A minibinder against phosphoribosylglycinamide formyltransferase

The target is a bacterial phosphoribosylglycinamide formyltransferase, with the sequence: MADLKKLAIFISGRGSNMQSIVNACQSGKIPAEVAIIISNRADAAGLEFAKNKNIPTAVINHKDFPSRATFEDALQQALAPYNVDLICLAGFMRVLTDHFITKWPEKILNIHPSLLPKFKGLHPQRQALEAGESESGCSVHYVVPELDSGPVILQKTVPIEADDTEESLSARILEQEHTAYPEAIRKILS

The starting design is a 65-residue minibinder: MTKEEIIEKLKDKNALVLEYRNDDDGDDDLILYRSPKGNLVLDILKDDGSTKSYTGPDDEILKKL

The two are predicted to dock like this:
Amino acid sequence: MADLKKLAIFISGRGSNMQSIVNACQSGKIPAEVAIIISNRADAAGLEFAKNKNIPTAVINHKDFPSRATFEDALQQALAPYNVDLICLAGFMRVLTDHFITKWPEKILNIHPSLLPKFKGLHPQRQALEAGESESGCSVHYVVPELDSGPVILQKTVPIEADDTEESLSARILEQEHTAYPEAIRKILS
Amino acid sequence: MTKEEIIEKLKDKNALVLEYRNDDDGDDDLILYRSPKGNLVLDILKDDGSTKSYTGPDDEILKKL
């Protein structure tokens, strides 16, 4: 009897974190199945990965809707048949508002490439380098309407090396993200 | 929303999400918030999937809206 929790994953591009979550679910490391992957872009490379794994996909393009609220209503409608227990944002490059978030209390996760609450917003790796930090990392957190402010579930720390660029630091953090996100999901679902 | 209204709302909110051309073509996502040191930050999530981020004095950042 398959009594697994159901995940939805939202992407806008390649979705390397989505791929890590899918692999962890299919290997049994996460007691869940990925029920649907939603992209706001038809050209998102992660859609091909999802199709190769026989995971349902949907493209809900924000440009097709006259407002943010109607776009978010369409996201909700796409999720409804799948009885989703948890939504994982994995490189989803559209801001979700309280219109959507409040329908999913404590059920939307994101990963941010900083040691929150430090360096909210875009380019947290650049901010960490410019601040002269000796370490950075990633944070898996619940999504709340306030920017990058939901409760942190799990963090992974990486060192910042003297010759790091934004690109090299980002790559080092991303490697830890691929471990951190599945671990956080397992923790929540256990 | 006027520039003055934006500044006033940021006293109470962590961030403001704006739709610059609401009801037009799919607009960029614009996010305004304060850095820890008090600068205004404008993050732009473009329709094409790219991003831009600007940090600076209020008047310079608000001109970009």

The site consists mostly of target loops, bordered by helices. It includes the basic side chains R41, K63, R68, R94 and K120 and the nonpolar M93, V95, L122 and L147. All structures and binding effects described here are computed predictions, not laboratory measurements.

The starting binder meets this surface with four strands and their loops. Its V17, I31 and L45 lie against the nonpolar residues, its E19 and D29 form salt bridges with target R68, and its D29 also pairs with target R94. Each round mutates the best design so far and is compared with it.

Round 1. Engineered into the starting design, the D47->E mutation is predicted to loosen binding. In a binder loop, D47 hydrogen-bonds to target H62 and rests against target K63. Glutamate, one methylene longer, gains a salt bridge with that lysine and keeps a backbone hydrogen bond to target R41, but gives up the bond to the histidine. In this pose the exchange appears unfavorable, and D47 stays.

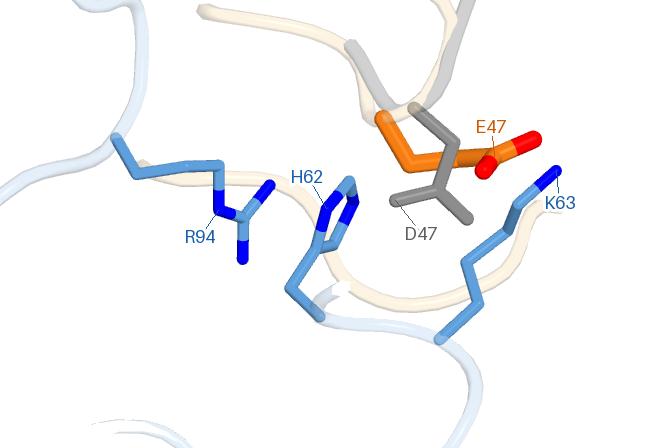
Binder mutation D47->E, with the old side chain in gray, the new one in orange, and target H62, K63 and R94 in blue. Throughout, dashed lines are the polar contacts of just the one model drawn; the text goes by what most predictions agree on, which may be fewer bonds.

Round 2. The predicted binding call for K46->D is a loss. Binder K46, on strand 3, has no persistent contact with the target, yet reversing its charge leaves the complex without a reliably modelled arrangement. The contacts do not explain this, and the lysine is retained.

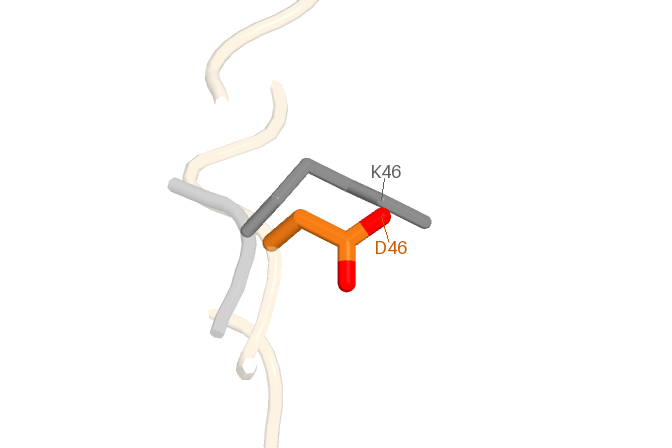
Binder mutation K46->D, with no target residue near enough to draw.

Round 3. If N14->D/E19->Q/G49->D is made, binding is expected to be better. On binder strand 4, G49 only grazes target R41, whereas D49 forms salt bridges with target R41 and R94, hydrogen-bonds to N40 and lies against M93. At binder loop position 14, aspartate trades the asparagine's contacts with target E146, L147 and S149 for a salt bridge with K120. On strand 1, binder Q19 still touches target R68 but lacks the glutamate's salt bridge and hydrogen bond.

The pose also shifts: binder V17 moves from target V95 to L147, and the backbone hydrogen bond to target R68 passes from binder L18 to D28. Pairing new carboxylates with basic side chains plausibly helps, although no single mutation can be credited. All three are carried forward.

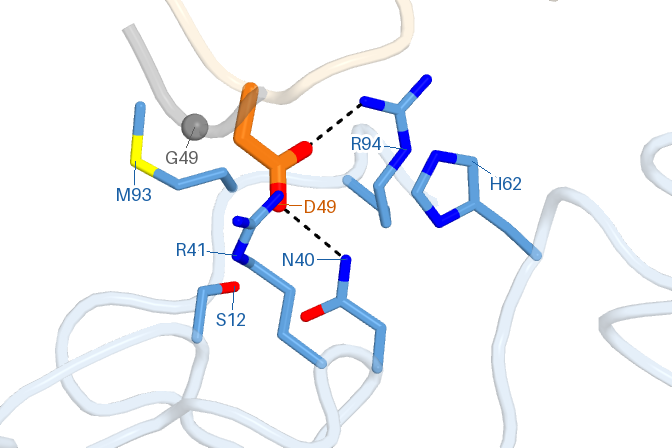
Binder mutation G49->D among target S12, N40, R41, H62, M93 and R94.

Round 4. Here I31->M/Y33->F is examined, and predicted binding is diminished. Both positions lie on binder strand 2. Methionine touches target L122 and L147, as isoleucine does, while phenylalanine keeps the tyrosine's contacts with target G121 and Q127 and adds K120. Elsewhere, binder P36 parts from target Q127, and binder D49 sits less closely against target R41. These indirect losses may matter, but the cause is unclear, and the pair is dropped.

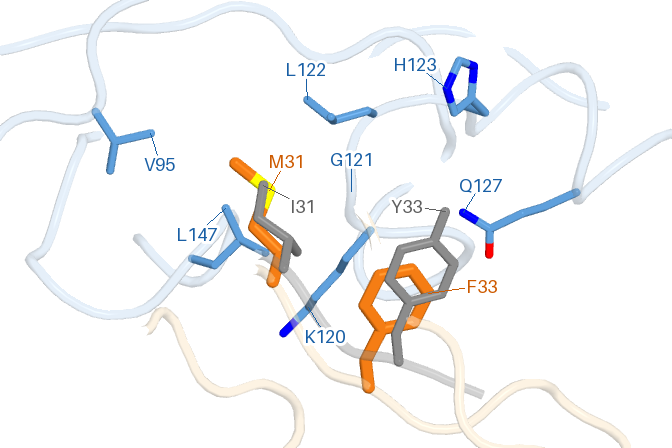
Binder mutations I31->M/Y33->F near target K120, G121, L122, Q127 and L147.

Round 5. Introduced into the best design so far, D29->M/Y33->L/L45->Y weakens modelled binding. On strand 2, binder M29 stays against target V95 and touches R68, but cannot form the aspartate's salt bridge. Binder L33 scarcely reaches target G121 and Q127, where the tyrosine rests. On strand 3, binder Y45 meets target V95 and L122 in place of M93. Binder D27 picks up a salt bridge to target R68, apparently too little compensation. None of the three is kept.

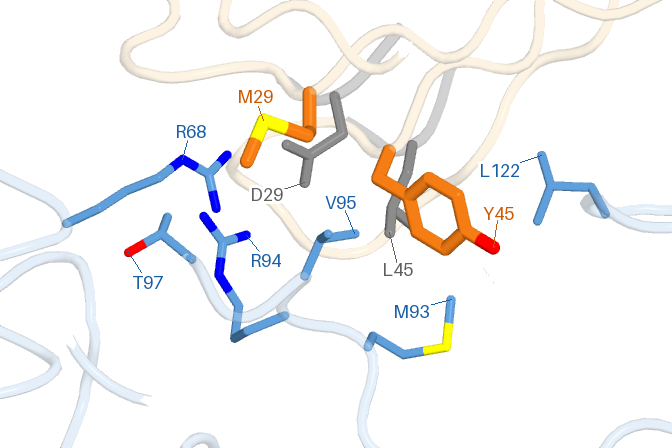
Binder mutations D29->M/L45->Y with target R68, M93, R94, V95 and L122.

Round 6. For K13->R/A15->W/T51->W, the computed result is a large loss of binding. Beforehand, binder loop residues K13 and A15 skim the target, the first at E146 and the second at K120 and L147, while T51 on strand 4 lies against target L122. The mutant cannot be placed with confidence. Two bulky indole rings may be more than the interface can accommodate, though no new contacts are available to test that idea. The set is discarded.

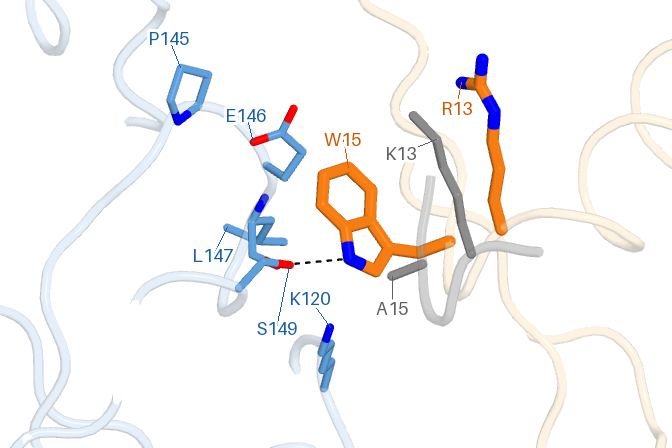
Binder mutations K13->R/A15->W beside target K120, P145, E146, L147 and S149.

Round 7. With I31->F/L32->I on strand 2, binding is expected to be comparable. Binder F31 retains the contacts with target L122 and L147 and extends to V95, while binder position 32 makes no lasting contact in either form. Binder D43, however, loses its hydrogen bond to the backbone of target L122. The added nonpolar contact and the lost bond may offset each other, and the pair is not adopted.

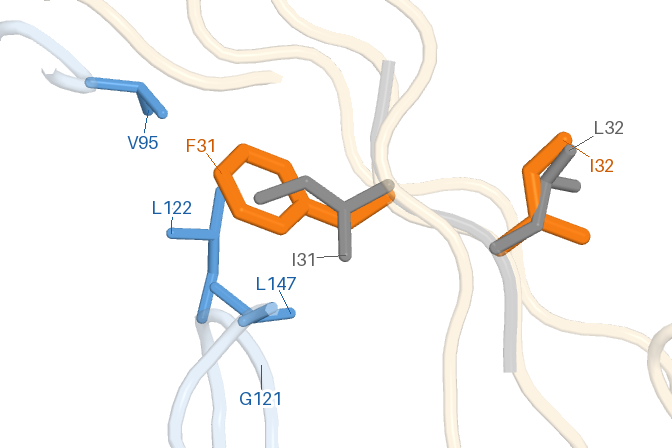
Binder mutations I31->F/L32->I with target V95, G121, L122 and L147.

Round 8. This round examines V17->I/D29->M/D49->F, which greatly diminishes predicted binding. Before mutation, binder V17 touches target L147, binder D29 pairs with target R68, and binder D49 pairs with target R41 and R94. Afterwards no dependable pose emerges. Removing two carboxylates that face arginines is a plausible cause, though a contribution from position 17 cannot be excluded. The best design so far stands.

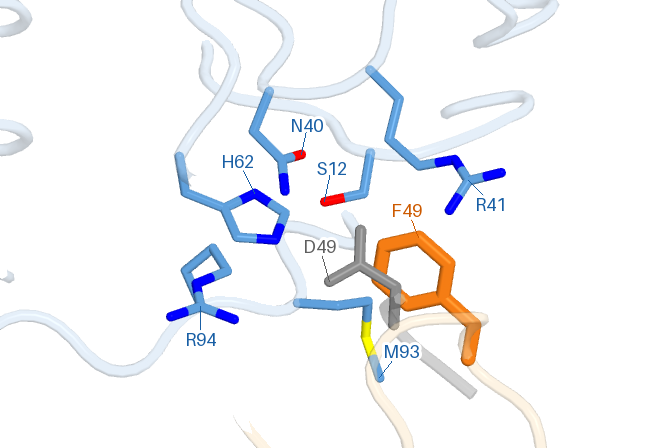
Binder mutation D49->F with target S12, N40, R41, H62, M93 and R94.

Round 9. Built into the best design so far, A15->I is predicted to tighten binding. The alanine in this binder loop only brushes target K120 and L147, whereas isoleucine settles against both. The larger aliphatic group probably fills space between the leucine and the hydrocarbon stem of the lysine. Because the mutation is made alone, the gain can be assigned to it, and it is carried forward.

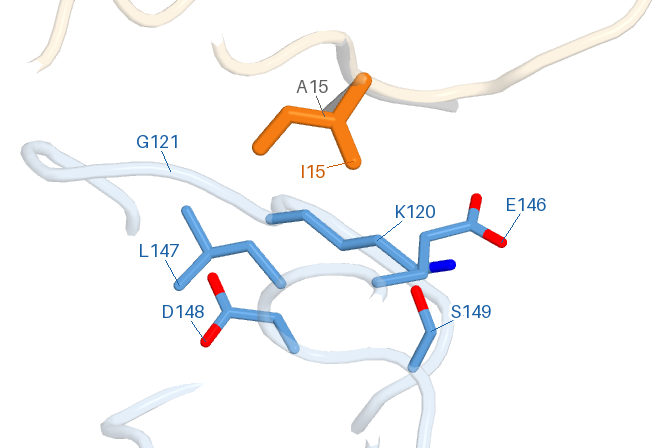
Binder mutation A15->I near target K120, G121, E146 and L147.

Round 10. The computed binding call for I31->F alone is essentially no change. The ring again adds target V95 to the contacts with L122 and L147, and binder D43 again loses its bond to the target backbone. Binder Y33 also leaves target G121, while binder S53 gains a hydrogen bond to target R126. The extra bulk seems to redistribute contacts without net benefit, so I31 remains.

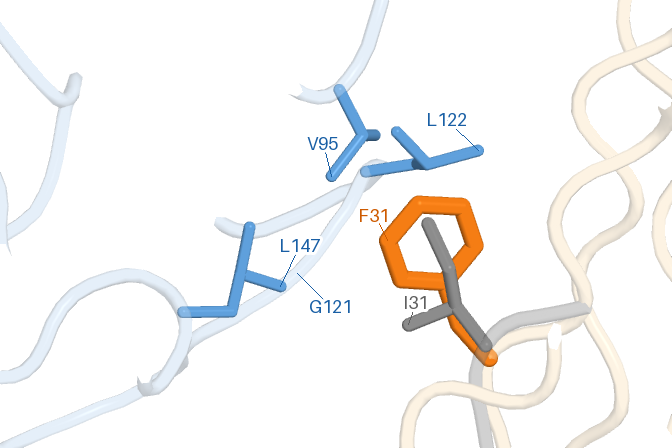
Binder mutation I31->F beside target V95, G121, L122 and L147.

Round 11. If D43->G/D47->E is made, binding is predicted to be poorer. On strand 3, binder D43 lies against target L122 and hydrogen-bonds to its backbone, while glycine hardly reaches it. Binder E47 keeps the aspartate's contacts with target H62 and K63. Binder Y33 takes over the bond to target L122, but binder I31, Y33 and L45 lose touch with target L122, Q127 and M93, respectively. The glycine may unsettle this region, yet D47->E is unfavorable alone in round 1, so either could contribute. Neither is kept.

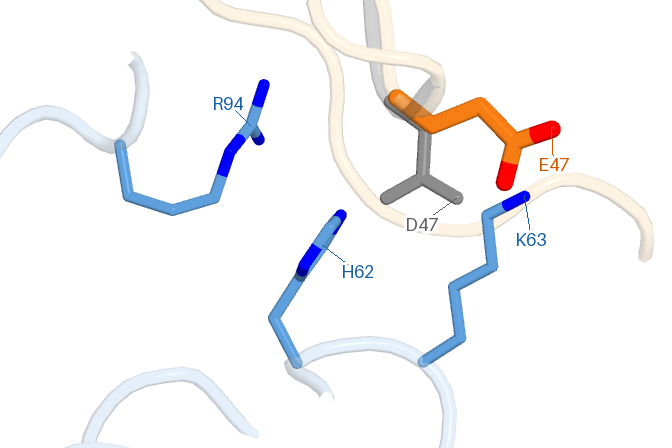
Binder mutation D47->E near target H62, K63 and R94.

Round 12. Here N39->K is examined, and modelled binding is largely unaffected. Neither side chain at this strand 3 position holds a contact with the target, which probably explains why the added charge matters little. The mutation is set aside.

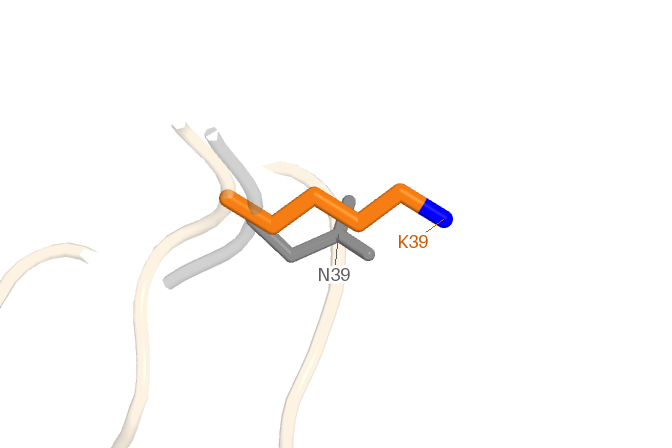
Binder mutation N39->K, with no target residue within drawing range.

Round 13. Engineered together, I31->F/L32->I/K63->S roughly preserves predicted binding. Binder position 63, in helix 2, and position 32 engage the target neither before nor after. Binder F31 touches target L122 and L147, as isoleucine does, this time without reaching V95. The surrounding exchanges of round 10 recur and again seem to balance. The design stays as it is.

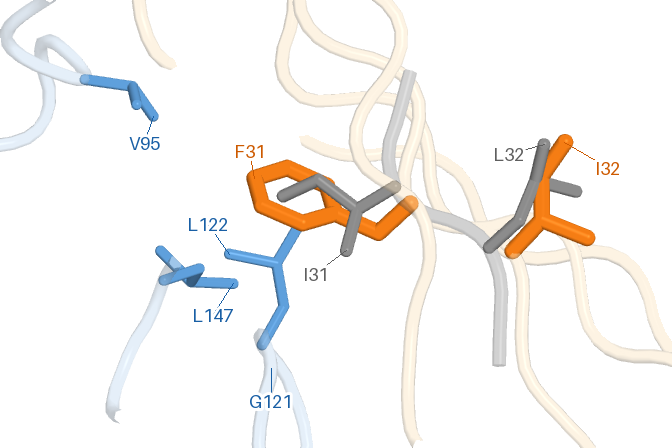
Binder mutations I31->F/L32->I near target V95, G121, L122 and L147.

Round 14. The prediction for D14->A/D49->F is a loss of binding. Binder A14 still touches target K120, but the salt bridge is gone. Binder F49 lies against target S12, N40, R41 and H62, giving up the salt bridges to R41 and R94, the hydrogen bond to N40 and the contact with M93. Binder D27 and D47 now pair with target R94, without rescuing the result. This suggests that nonpolar contact is a poor substitute for charge at one or both positions, and both aspartates stay.

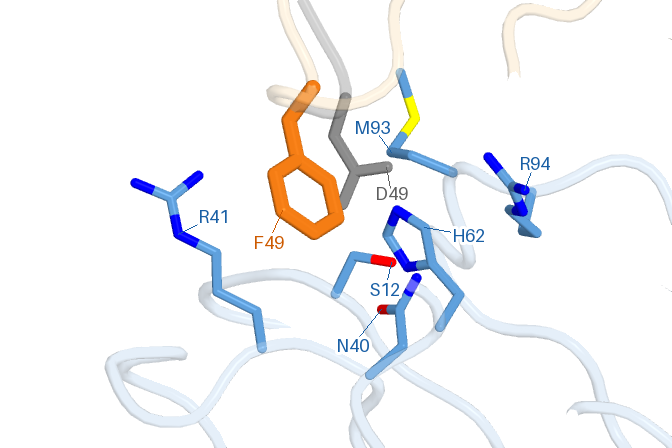
Binder mutation D49->F among target S12, N40, R41, H62, M93 and R94.

Round 15. If K3->N is made, binding is expected to be about the same. This position in binder helix 1 has no sustained target contact as either lysine or asparagine, consistent with a neutral result. The mutation is not retained.

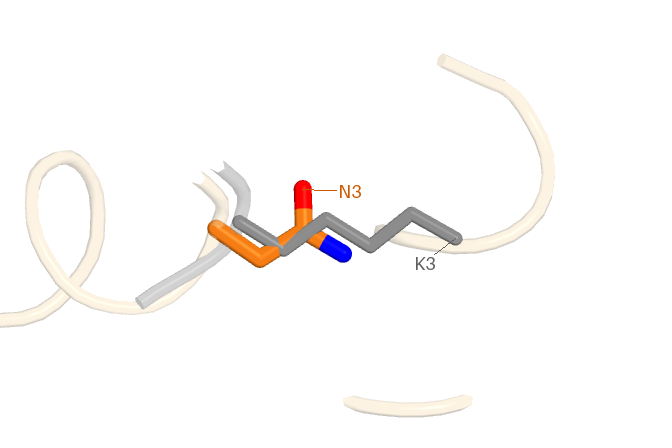
Binder mutation K3->N, with no target residue close enough to show.

Round 16. Here D27->E/D28->F, on strand 2, is examined, and predicted binding is enhanced. Binder D27 merely rests against target R68, whereas E27 forms salt bridges with target R68 and R94 and also touches H62. Binder F28 keeps the backbone hydrogen bond to target R68, and binder Y20 gains one. The longer reach of glutamate is an attractive explanation, but phenylalanine also favors strand structure more than aspartate does, and the two effects are not separated. Both mutations are carried forward.

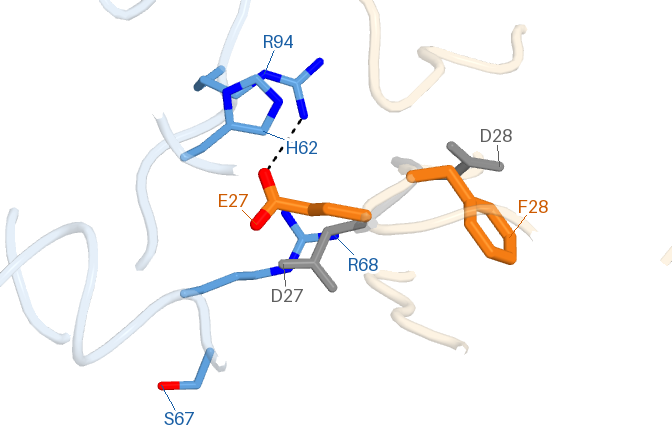
Binder mutations D27->E/D28->F with target H62, S67, R68 and R94.

Round 17. Placed in the best design so far, E27->H/Y33->S/S35->Y loosens computed binding. All three lie on strand 2. Binder H27 touches target H62 and S67 and hydrogen-bonds to the backbone of F65, but forfeits the glutamate's salt bridges. Binder S33 loses the tyrosine's contacts with target G121 and Q127. Binder Y35 meets target Q127 and hydrogen-bonds to E130, which serine only grazes, while binder P36 loses target Q127 and A131. The new contacts apparently do not repay the losses, and the set is dropped.

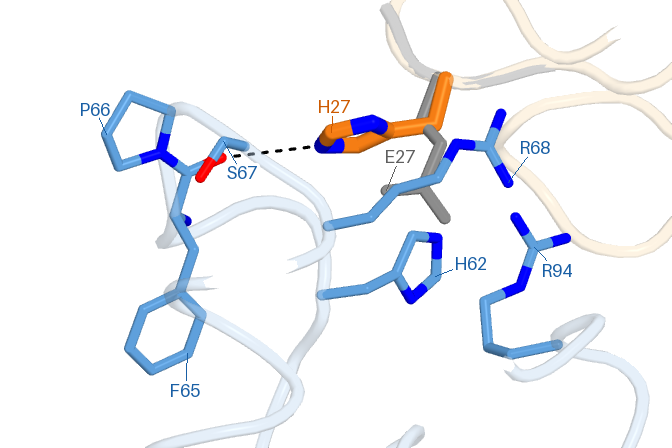
Binder mutation E27->H with target H62, F65, P66, S67, R68 and R94.

The best design overall comes from round 16. It carries N14->D/A15->I/E19->Q/D27->E/D28->F/G49->D, has a confidently modelled interface and is predicted to bind far better than the start. Its sequence is: MTKEEIIEKLKDKDILVLQYRNDDDGEFDLILYRSPKGNLVLDILKDDDSTKSYTGPDDEILKKL

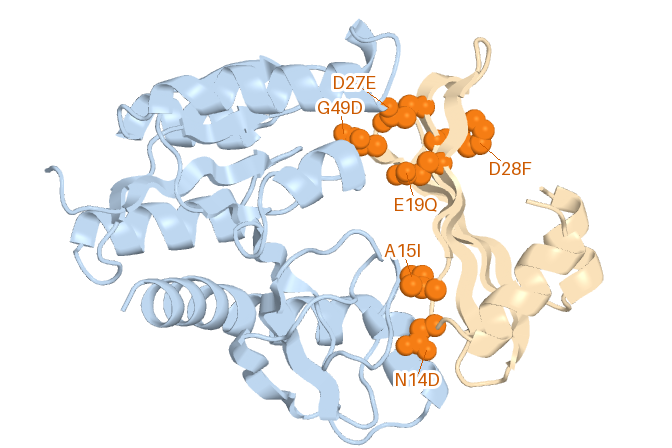
The whole final complex, with the target in pale blue, the binder in pale orange and the side chains that differ from the start as orange spheres.

For this target, the predictions favor acidic side chains arranged around a nonpolar center. Binder D49 pairs with target R41 and R94, binder E27 with target R68 and R94, binder D29 with target R68, and binder D14 with target K120. Placement seems to matter as well as charge, since the best design has glutamate at position 27, alongside F28, but aspartate at 47 and neutral glutamine at 19.

Against target M93, L122 and L147, the predictions favor medium-sized aliphatic groups, supplied by binder I15, V17, I31 and L45. The evidence is cleanest for isoleucine at 15, while phenylalanine at 31 is tolerated without benefit. They also favor keeping binder Y33 against target G121 and Q127, and binder D43 bonded to the backbone of target L122.

The single mutations to avoid, as judged in the starting design, are K46->D and D47->E. On the less specific evidence of combined mutations, the predictions also disfavor removing the paired carboxylates, replacing Y33, cutting D43 back to glycine, and putting tryptophans at binder positions 15 and 51.